The target is an HMA domain-containing protein from Aequorivita: MFELTTLDLNQTTTLNQQVLVFGSNIDTQLKETVVKVLLQDLPGVTDISVDRDNWERILRLECNPEVPSDLVVAKVRSIGFKCYELVG

The starting nanobody, numbered sequentially like the target, is: EVQLVESGGGLVQPGGSLRLSCVGSGRTFLLYDVGWYRQAPGQEPEFLARIEVLGNTDYADSVKGRFTISRDLAKSTVYLQMDYLKPEDTAVYYCNAVNVVTGAEAWGQGTQVTVSS

Here is the predicted structure of the unmutated complex.
Amino acid sequence: MFELTTLDLNQTTTLNQQVLVFGSNIDTQLKETVVKVLLQDLPGVTDISVDRDNWERILRLECNPEVPSDLVVAKVRSIGFKCYELVG
Amino acid sequence: EVQLVESGGGLVQPGGSLRLSCVGSGRTFLLYDVGWYRQAPGQEPEFLARIEVLGNTDYADSVKGRFTISRDLAKSTVYLQMDYLKPEDTAVYYCNAVNVVTGAEAWGQGTQVTVSS
């Protein structure tokens, strides 16, 4: 278990990453910087990117599977952004 | 855990200008609404201006058109440009920051502005 656990923990975190995708009103560099600072301390988030040129201003998170999308929406909304999860 | 350091106060003649600076320390400073207040001796503190996390600004009617708040993201600094200063602007000016997520509040120690001939 320890050998497998050590490898599994590292690879599980990396391999079991989920991608959460949100529409937003993040349409300036300032807003993008603010949202990244907001979310960078959220446990389990490994990457944050924004496509400001997309009409929905896509906010994309790579994160551990245990990060709830509703938590992300709530945090982003709490500082005055529009934010809604994009689901297929 | 945010610390605020004000600077730029001093003595200025009526009609003159000053720019106050508020430098915020800490990696989450950008999550704070930042504003300026002033207090003259024997008076209540007066709200002057605020710049919100998303960039919106708000001004007290008493200073609209004379005071301008702005921010430099690279320097973690919020400025108050004060033009057409009057003797009644004499006060200690305070920077205030409020974390929009937690509500935590920080104040600077204040900087004296004196408008006198």

All structures and binding effects here are predictions drawn from modelled interfaces, not measurements.

## Round 1: V53D

The starting design has no reliable pose, so its V53, in CDR2, has no known partners. Can you tell me whether V53D damages the interface? Yes, predicted binding suffers. The pose stays uncertain, leaving no contacts to explain why, and we keep valine.

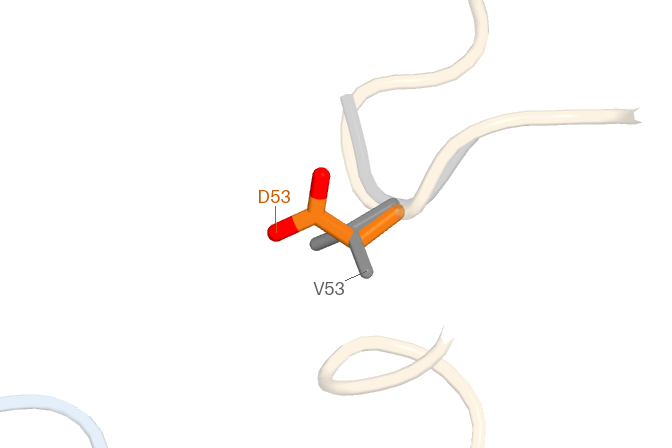
V53D, with the old binder laid onto the new pose and no target residue near enough to draw; close-ups show old side chains in gray, new in orange and target residues in blue. Dashes in these pictures mark polar contacts in a single prediction; the discussion ignores those that don't recur across predictions.

## Round 2: L31W

The binder's L31, in CDR1, also lacks known partners. Is binding impaired by L31W? Yes, the prediction is that it is. Tryptophan adds much bulk, but without a settled pose we cannot say what it meets.

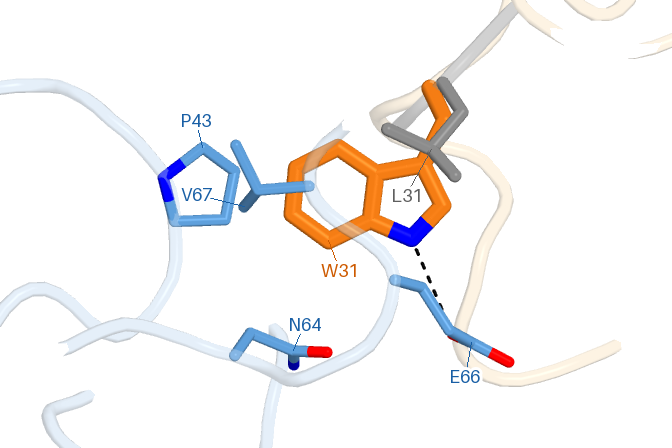
L31W, with the old binder laid onto the new pose, near target P43, N64, E66 and V67.

## Round 3: L30I

Next door is the binder's L30, likewise unplaced. What does L30I do to the strength of the complex? It is predicted to strengthen it, and this becomes the working design.

A credible pose appears, with I30 against T33, V34 and V37 on a target helix. Isoleucine is as hydrophobic as leucine but branches nearer the backbone, which may fit this patch better.

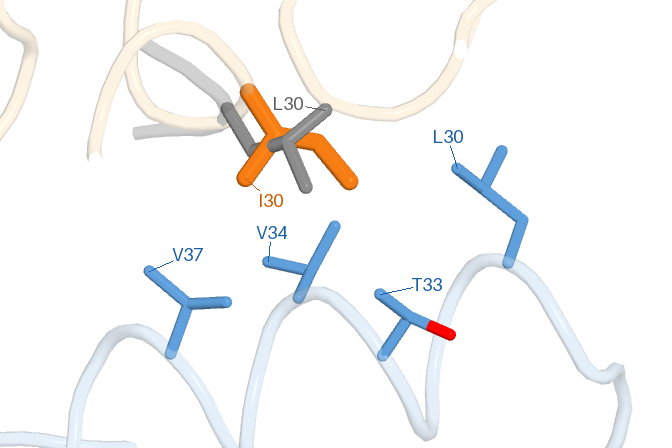
L30I with target L30, T33, V34 and V37.

## Round 4: V53K

In the working design, V53 rests on the target's V34. Would V53K make the binder better? Probably not; predicted binding is far worse. The pose becomes unreliable. Both charges have now fared badly here, suggesting that a hydrophobic neighbour leaves them poorly solvated.

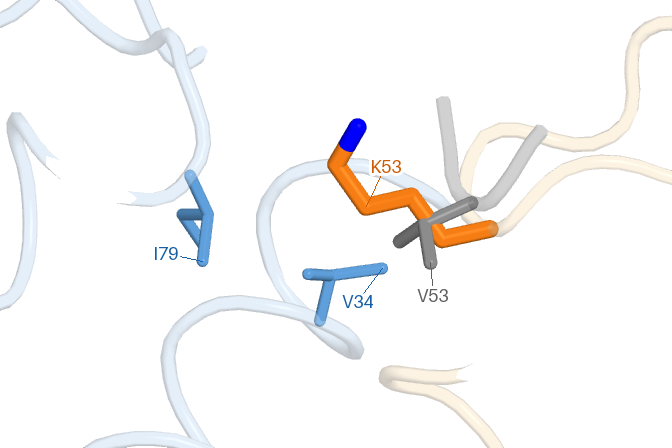
V53K with target V34 and I79.

## Round 5: I30T

The binder's I30 lies across target T33, V34 and V37. Can you say whether I30T harms the interface? Yes, binding is expected to suffer. No dependable pose remains. Threonine keeps the early branch but is smaller and polar, so branching alone seems insufficient.

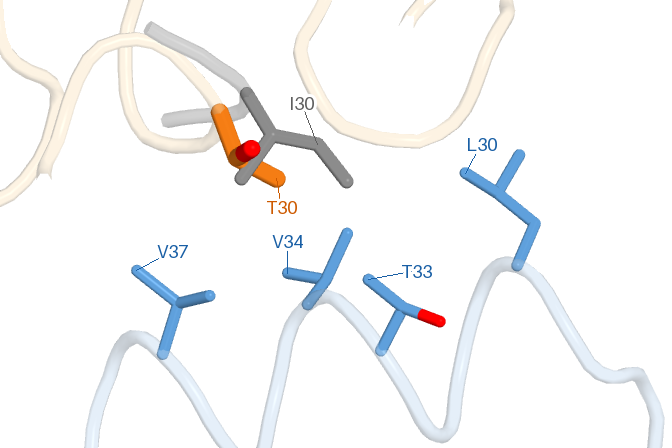
I30T with target L30, T33, V34 and V37.

## Round 6: L31V

The binder's L31 now sits against target V37 and L38. Is binding impaired by L31V? Yes, severely, in the prediction. The binder loses its clear placement. Valine is still hydrophobic, but may be too short to reach both partners.

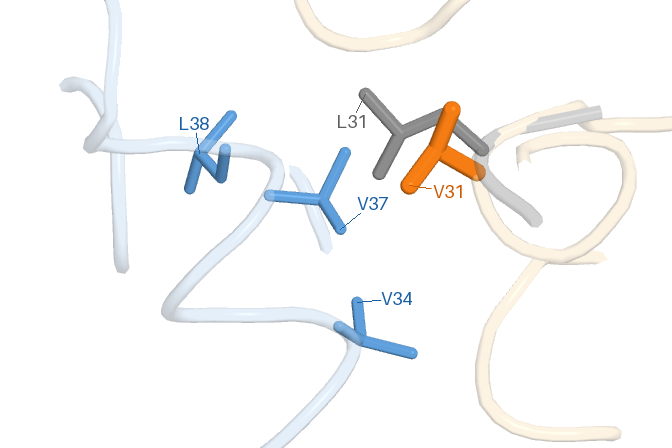
L31V with target V34, V37 and L38.

## Round 7: N56G

N56, in the binder's CDR2, makes no lasting contact with the target. What does N56G do to the complex? Nothing notable is predicted. Glycine makes no steady contact either, so this side chain probably contributes little. The working design keeps asparagine.

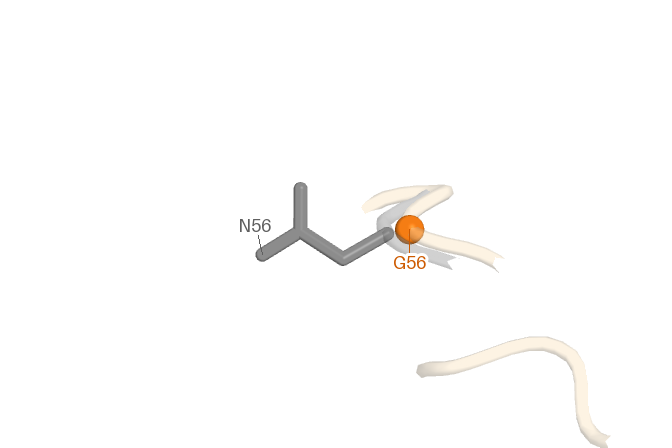
N56G, with no target residue near enough to draw.

## Round 8: L31Y

Return to the binder's L31, lying on target V37 and L38. Would L31Y improve the binder? Probably not; its modelled binding is worse. The pose is again uncertain. Like tryptophan, tyrosine brings a broad, rigid ring that may sit awkwardly on these aliphatic side chains.

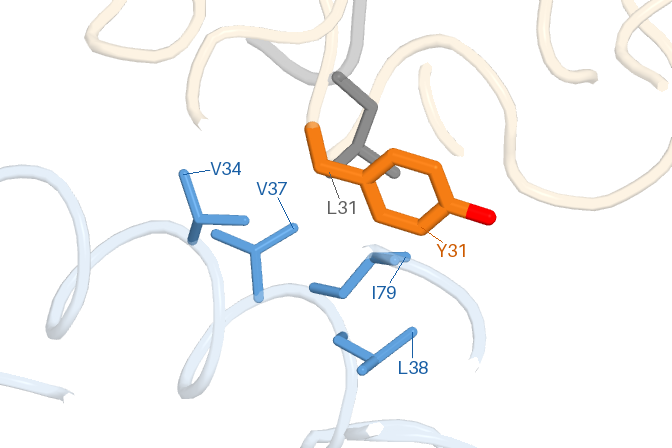
L31Y with target V34, V37, L38 and I79.

## Round 9: L31F

Take the same leucine, with the same target partners, V37 and L38. Could you tell me whether L31F damages the interface? Yes, predicted binding suffers greatly, and no trustworthy pose emerges.

Phenylalanine lacks tyrosine's hydroxyl, so polarity alone cannot be the trouble. With valine and three aromatics all falling short, the site seems to favor leucine's size and shape.

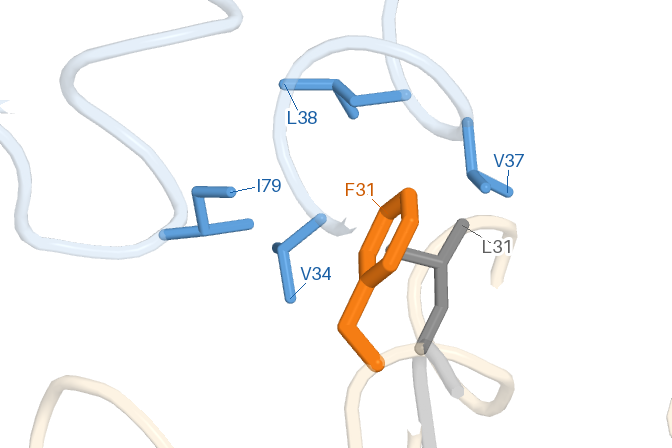
L31F with target V34, V37, L38 and I79.

## Round 10: T28P

The binder's T28, in CDR1, only grazes target V37. Is binding impaired by T28P? Yes, it is predicted to weaken. The pose is no longer secure. So light a contact hardly explains this; proline may instead distort the loop carrying I30 and L31.

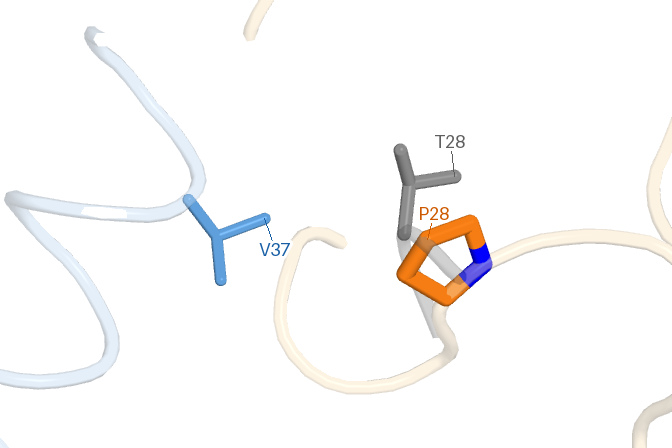
T28P with target V37.

## Round 11: L54I

L54, in the binder's CDR2, leans on target V34 and F81. What does L54I do to the strength of the complex? It weakens it sharply in the prediction, leaving no convincing pose.

The very swap that helped at binder position 30 hurts here. Leucine branches farther from the backbone, which may be what lets it settle against both partners.

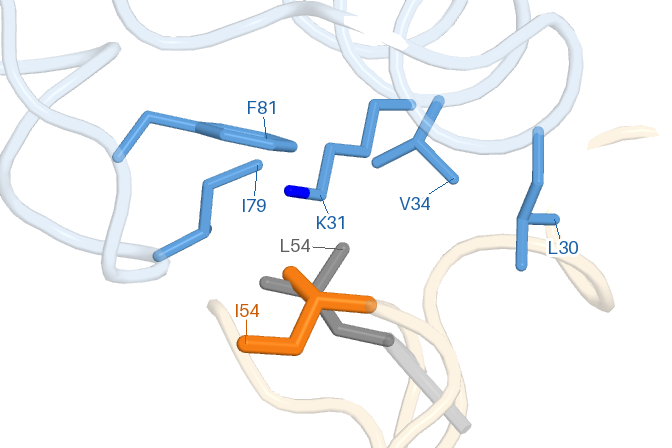
L54I with target L30, K31, V34, I79 and F81.

## Round 12: L54S

Stay with L54 and its target partners, V34 and F81. Would L54S make the binder better? Probably not; binding is computed to be much worse. The placement turns doubtful. Small, polar serine presumably cannot cover the hydrophobic surface that leucine does.

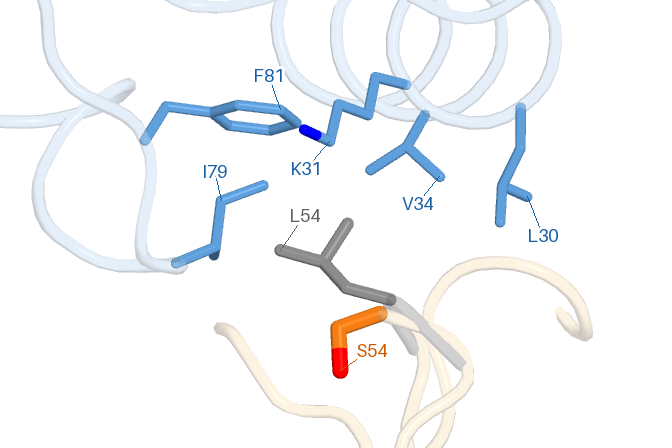
L54S, laid onto the earlier design's pose, with target L30, K31, V34, I79 and F81.

## Round 13: E52D

The binder's E52, in CDR2, has no consistent target partner. Can you tell whether E52D damages the interface? Yes, modelled binding suffers. The shorter acid keeps the charge, yet the pose becomes unreliable. The contacts do not explain this result.

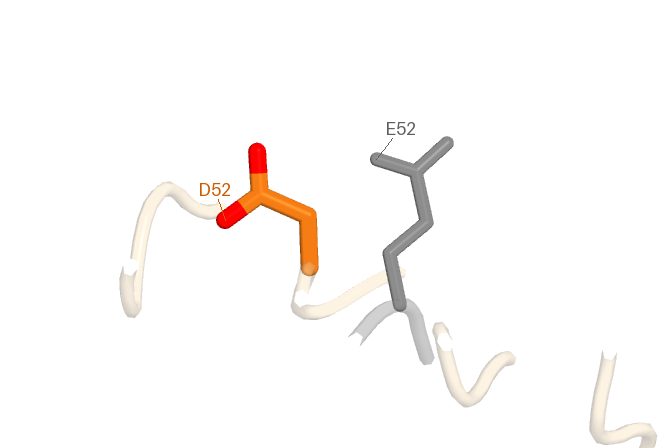
E52D, with no target residue near enough to draw.

## Round 14: V53M

Back to the binder's V53, resting on target V34. Is binding impaired by V53M? Not at all; it is predicted to be greatly enhanced, and M53 joins I30 in the working design.

Methionine still contacts V34. Over in CDR1, R27 gains a hydrogen bond to target Q40, and T28 settles against target V37. Long and flexible like lysine but uncharged, methionine may mould to the hydrophobic surface and seat the whole binder better.

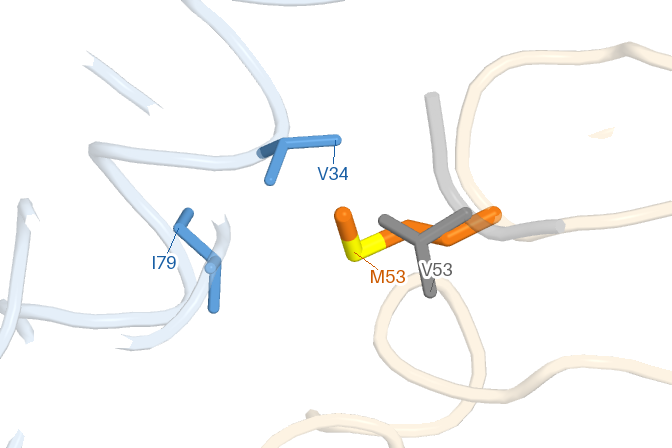
V53M with target V34 and I79.

## Round 15: R27I

The binder's R27 now hydrogen-bonds to target Q40. What does R27I do to the complex? The prediction is a much weaker one. I27 finds no steady partner, and T28 loses its packing on target V37. Isoleucine's side chain cannot hydrogen-bond, which may loosen this end of CDR1.

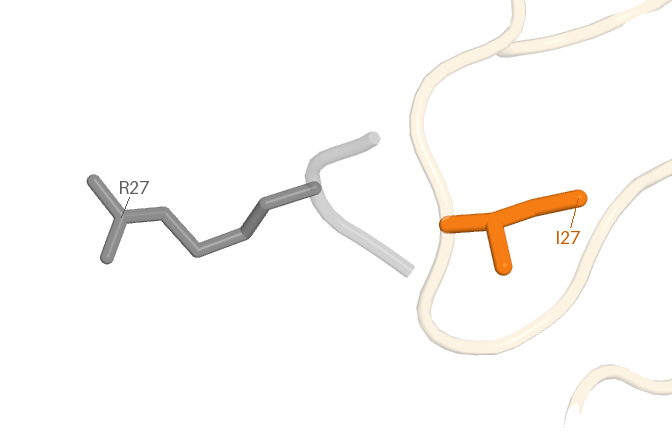
R27I, with the old binder laid onto the new pose and no target residue near enough to draw.

## Round 16: L54P

In the current working design, L54 rests against target F81. Would L54P give a better binder? Probably not; it is predicted to be far worse, with no firm pose. Proline shortens the reach and constrains the backbone. Alongside isoleucine and serine, it suggests that leucine's particular shape matters here.

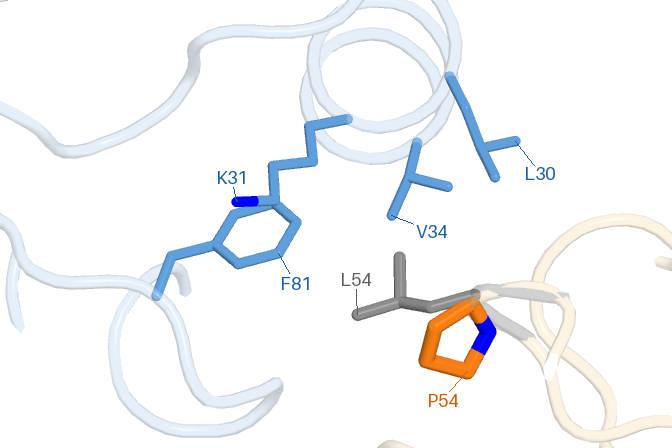
L54P, laid onto the earlier design's pose, with target L30, K31, V34 and F81.

## Round 17: I30F

The binder's I30 still covers target T33, V34 and V37. Can you tell me whether I30F harms the interface? Yes, binding is expected to suffer badly. The pose cannot be trusted. The ring is probably too bulky for a spot where isoleucine also outdoes leucine and threonine.

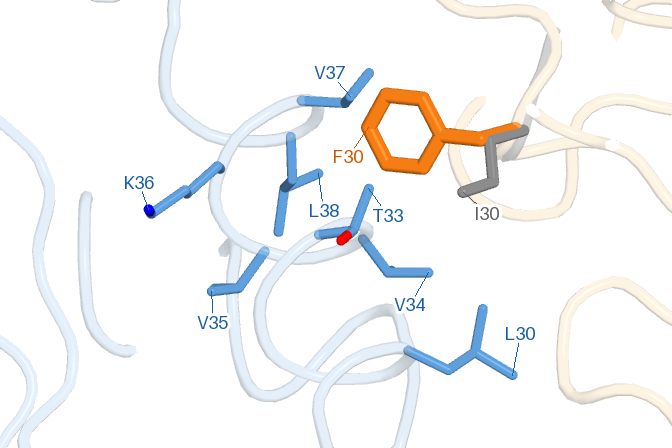
I30F, laid onto the earlier design's pose, with target L30 and T33 through L38.

## Round 18: V101A

V101, in the binder's CDR3, just brushes target L38, S78 and I79. Is binding impaired by V101A? No, it is predicted to improve greatly, and the working design takes A101.

Alanine brushes the same residues, and the new contacts appear elsewhere. The binder's R27 forms a salt bridge with target D41, while its L54 gains packing on target L30 and K31. Trimming CDR3 may let the other loops settle closer.

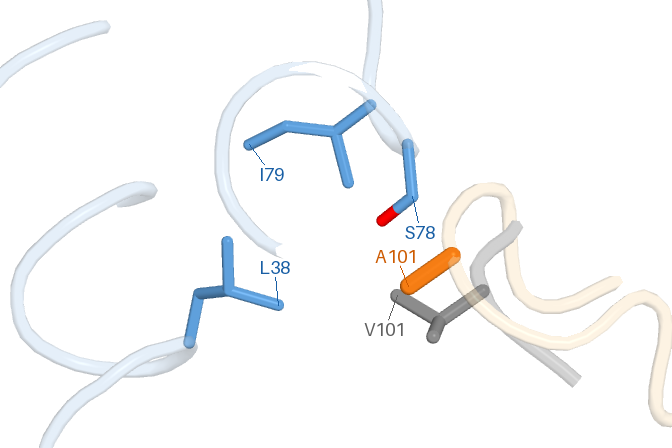
V101A with target L38, S78 and I79.

## Round 19: R27N

The binder's R27 now has both a hydrogen bond to target Q40 and a salt bridge to D41. What does R27N do to the strength of the complex? Nothing notable, by prediction, so arginine stays.

N27 only skims target V37 and Q40, so the salt bridge appears dispensable. Since isoleucine fared badly, polarity may matter more than charge, though that change was made before V101A and the contacts do not settle the matter.

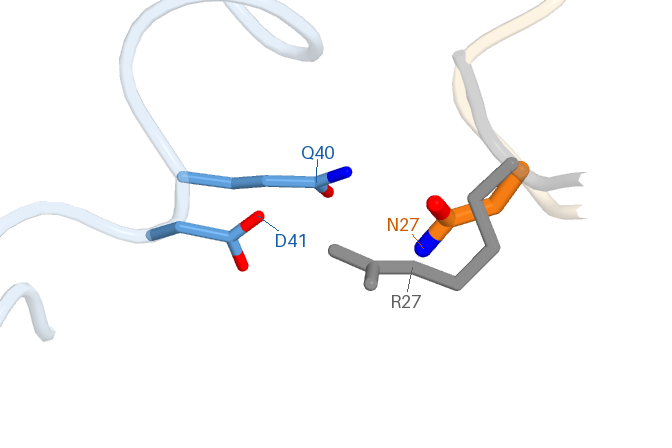
R27N with target Q40 and D41.

## What the target asks of a binder

The best design carries L30I+V53M+V101A, and is predicted to bind far better than the start, with a well-defined interface: EVQLVESGGGLVQPGGSLRLSCVGSGRTFILYDVGWYRQAPGQEPEFLARIEMLGNTDYADSVKGRFTISRDLAKSTVYLQMDYLKPEDTAVYYCNAVNVATGAEAWGQGTQVTVSS

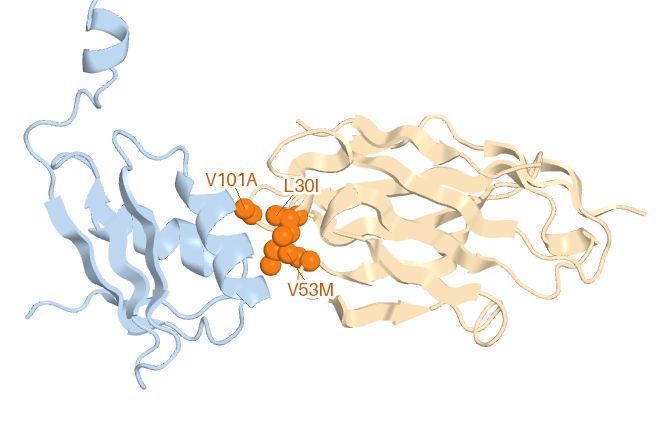
The final complex, with the target in pale blue, the binder in pale orange and the changed side chains as orange spheres.

The predictions favor closely fitted, non-aromatic hydrophobic side chains against the target's helices. In CDR1, that means isoleucine at 30, on target T33, V34 and V37, and leucine at 31, on V34, V37 and L38. In CDR2, it means methionine at 53, on target V34, I79 and F81, and leucine at 54, on L30, K31 and F81.

Around this core, the binder's T28 rests on target V37 and its V100 on I79. The models prefer small alanine at binder position 101, and polar arginine or asparagine at 27, near target Q40.

They disfavor aromatic rings at binder positions 30 and 31, smaller side chains at 30, 31 and 54, charge at 53, isoleucine at 27 and proline at 28 or 54. Even L54I and E52D weaken predicted binding, so chemical similarity does not make a change safe.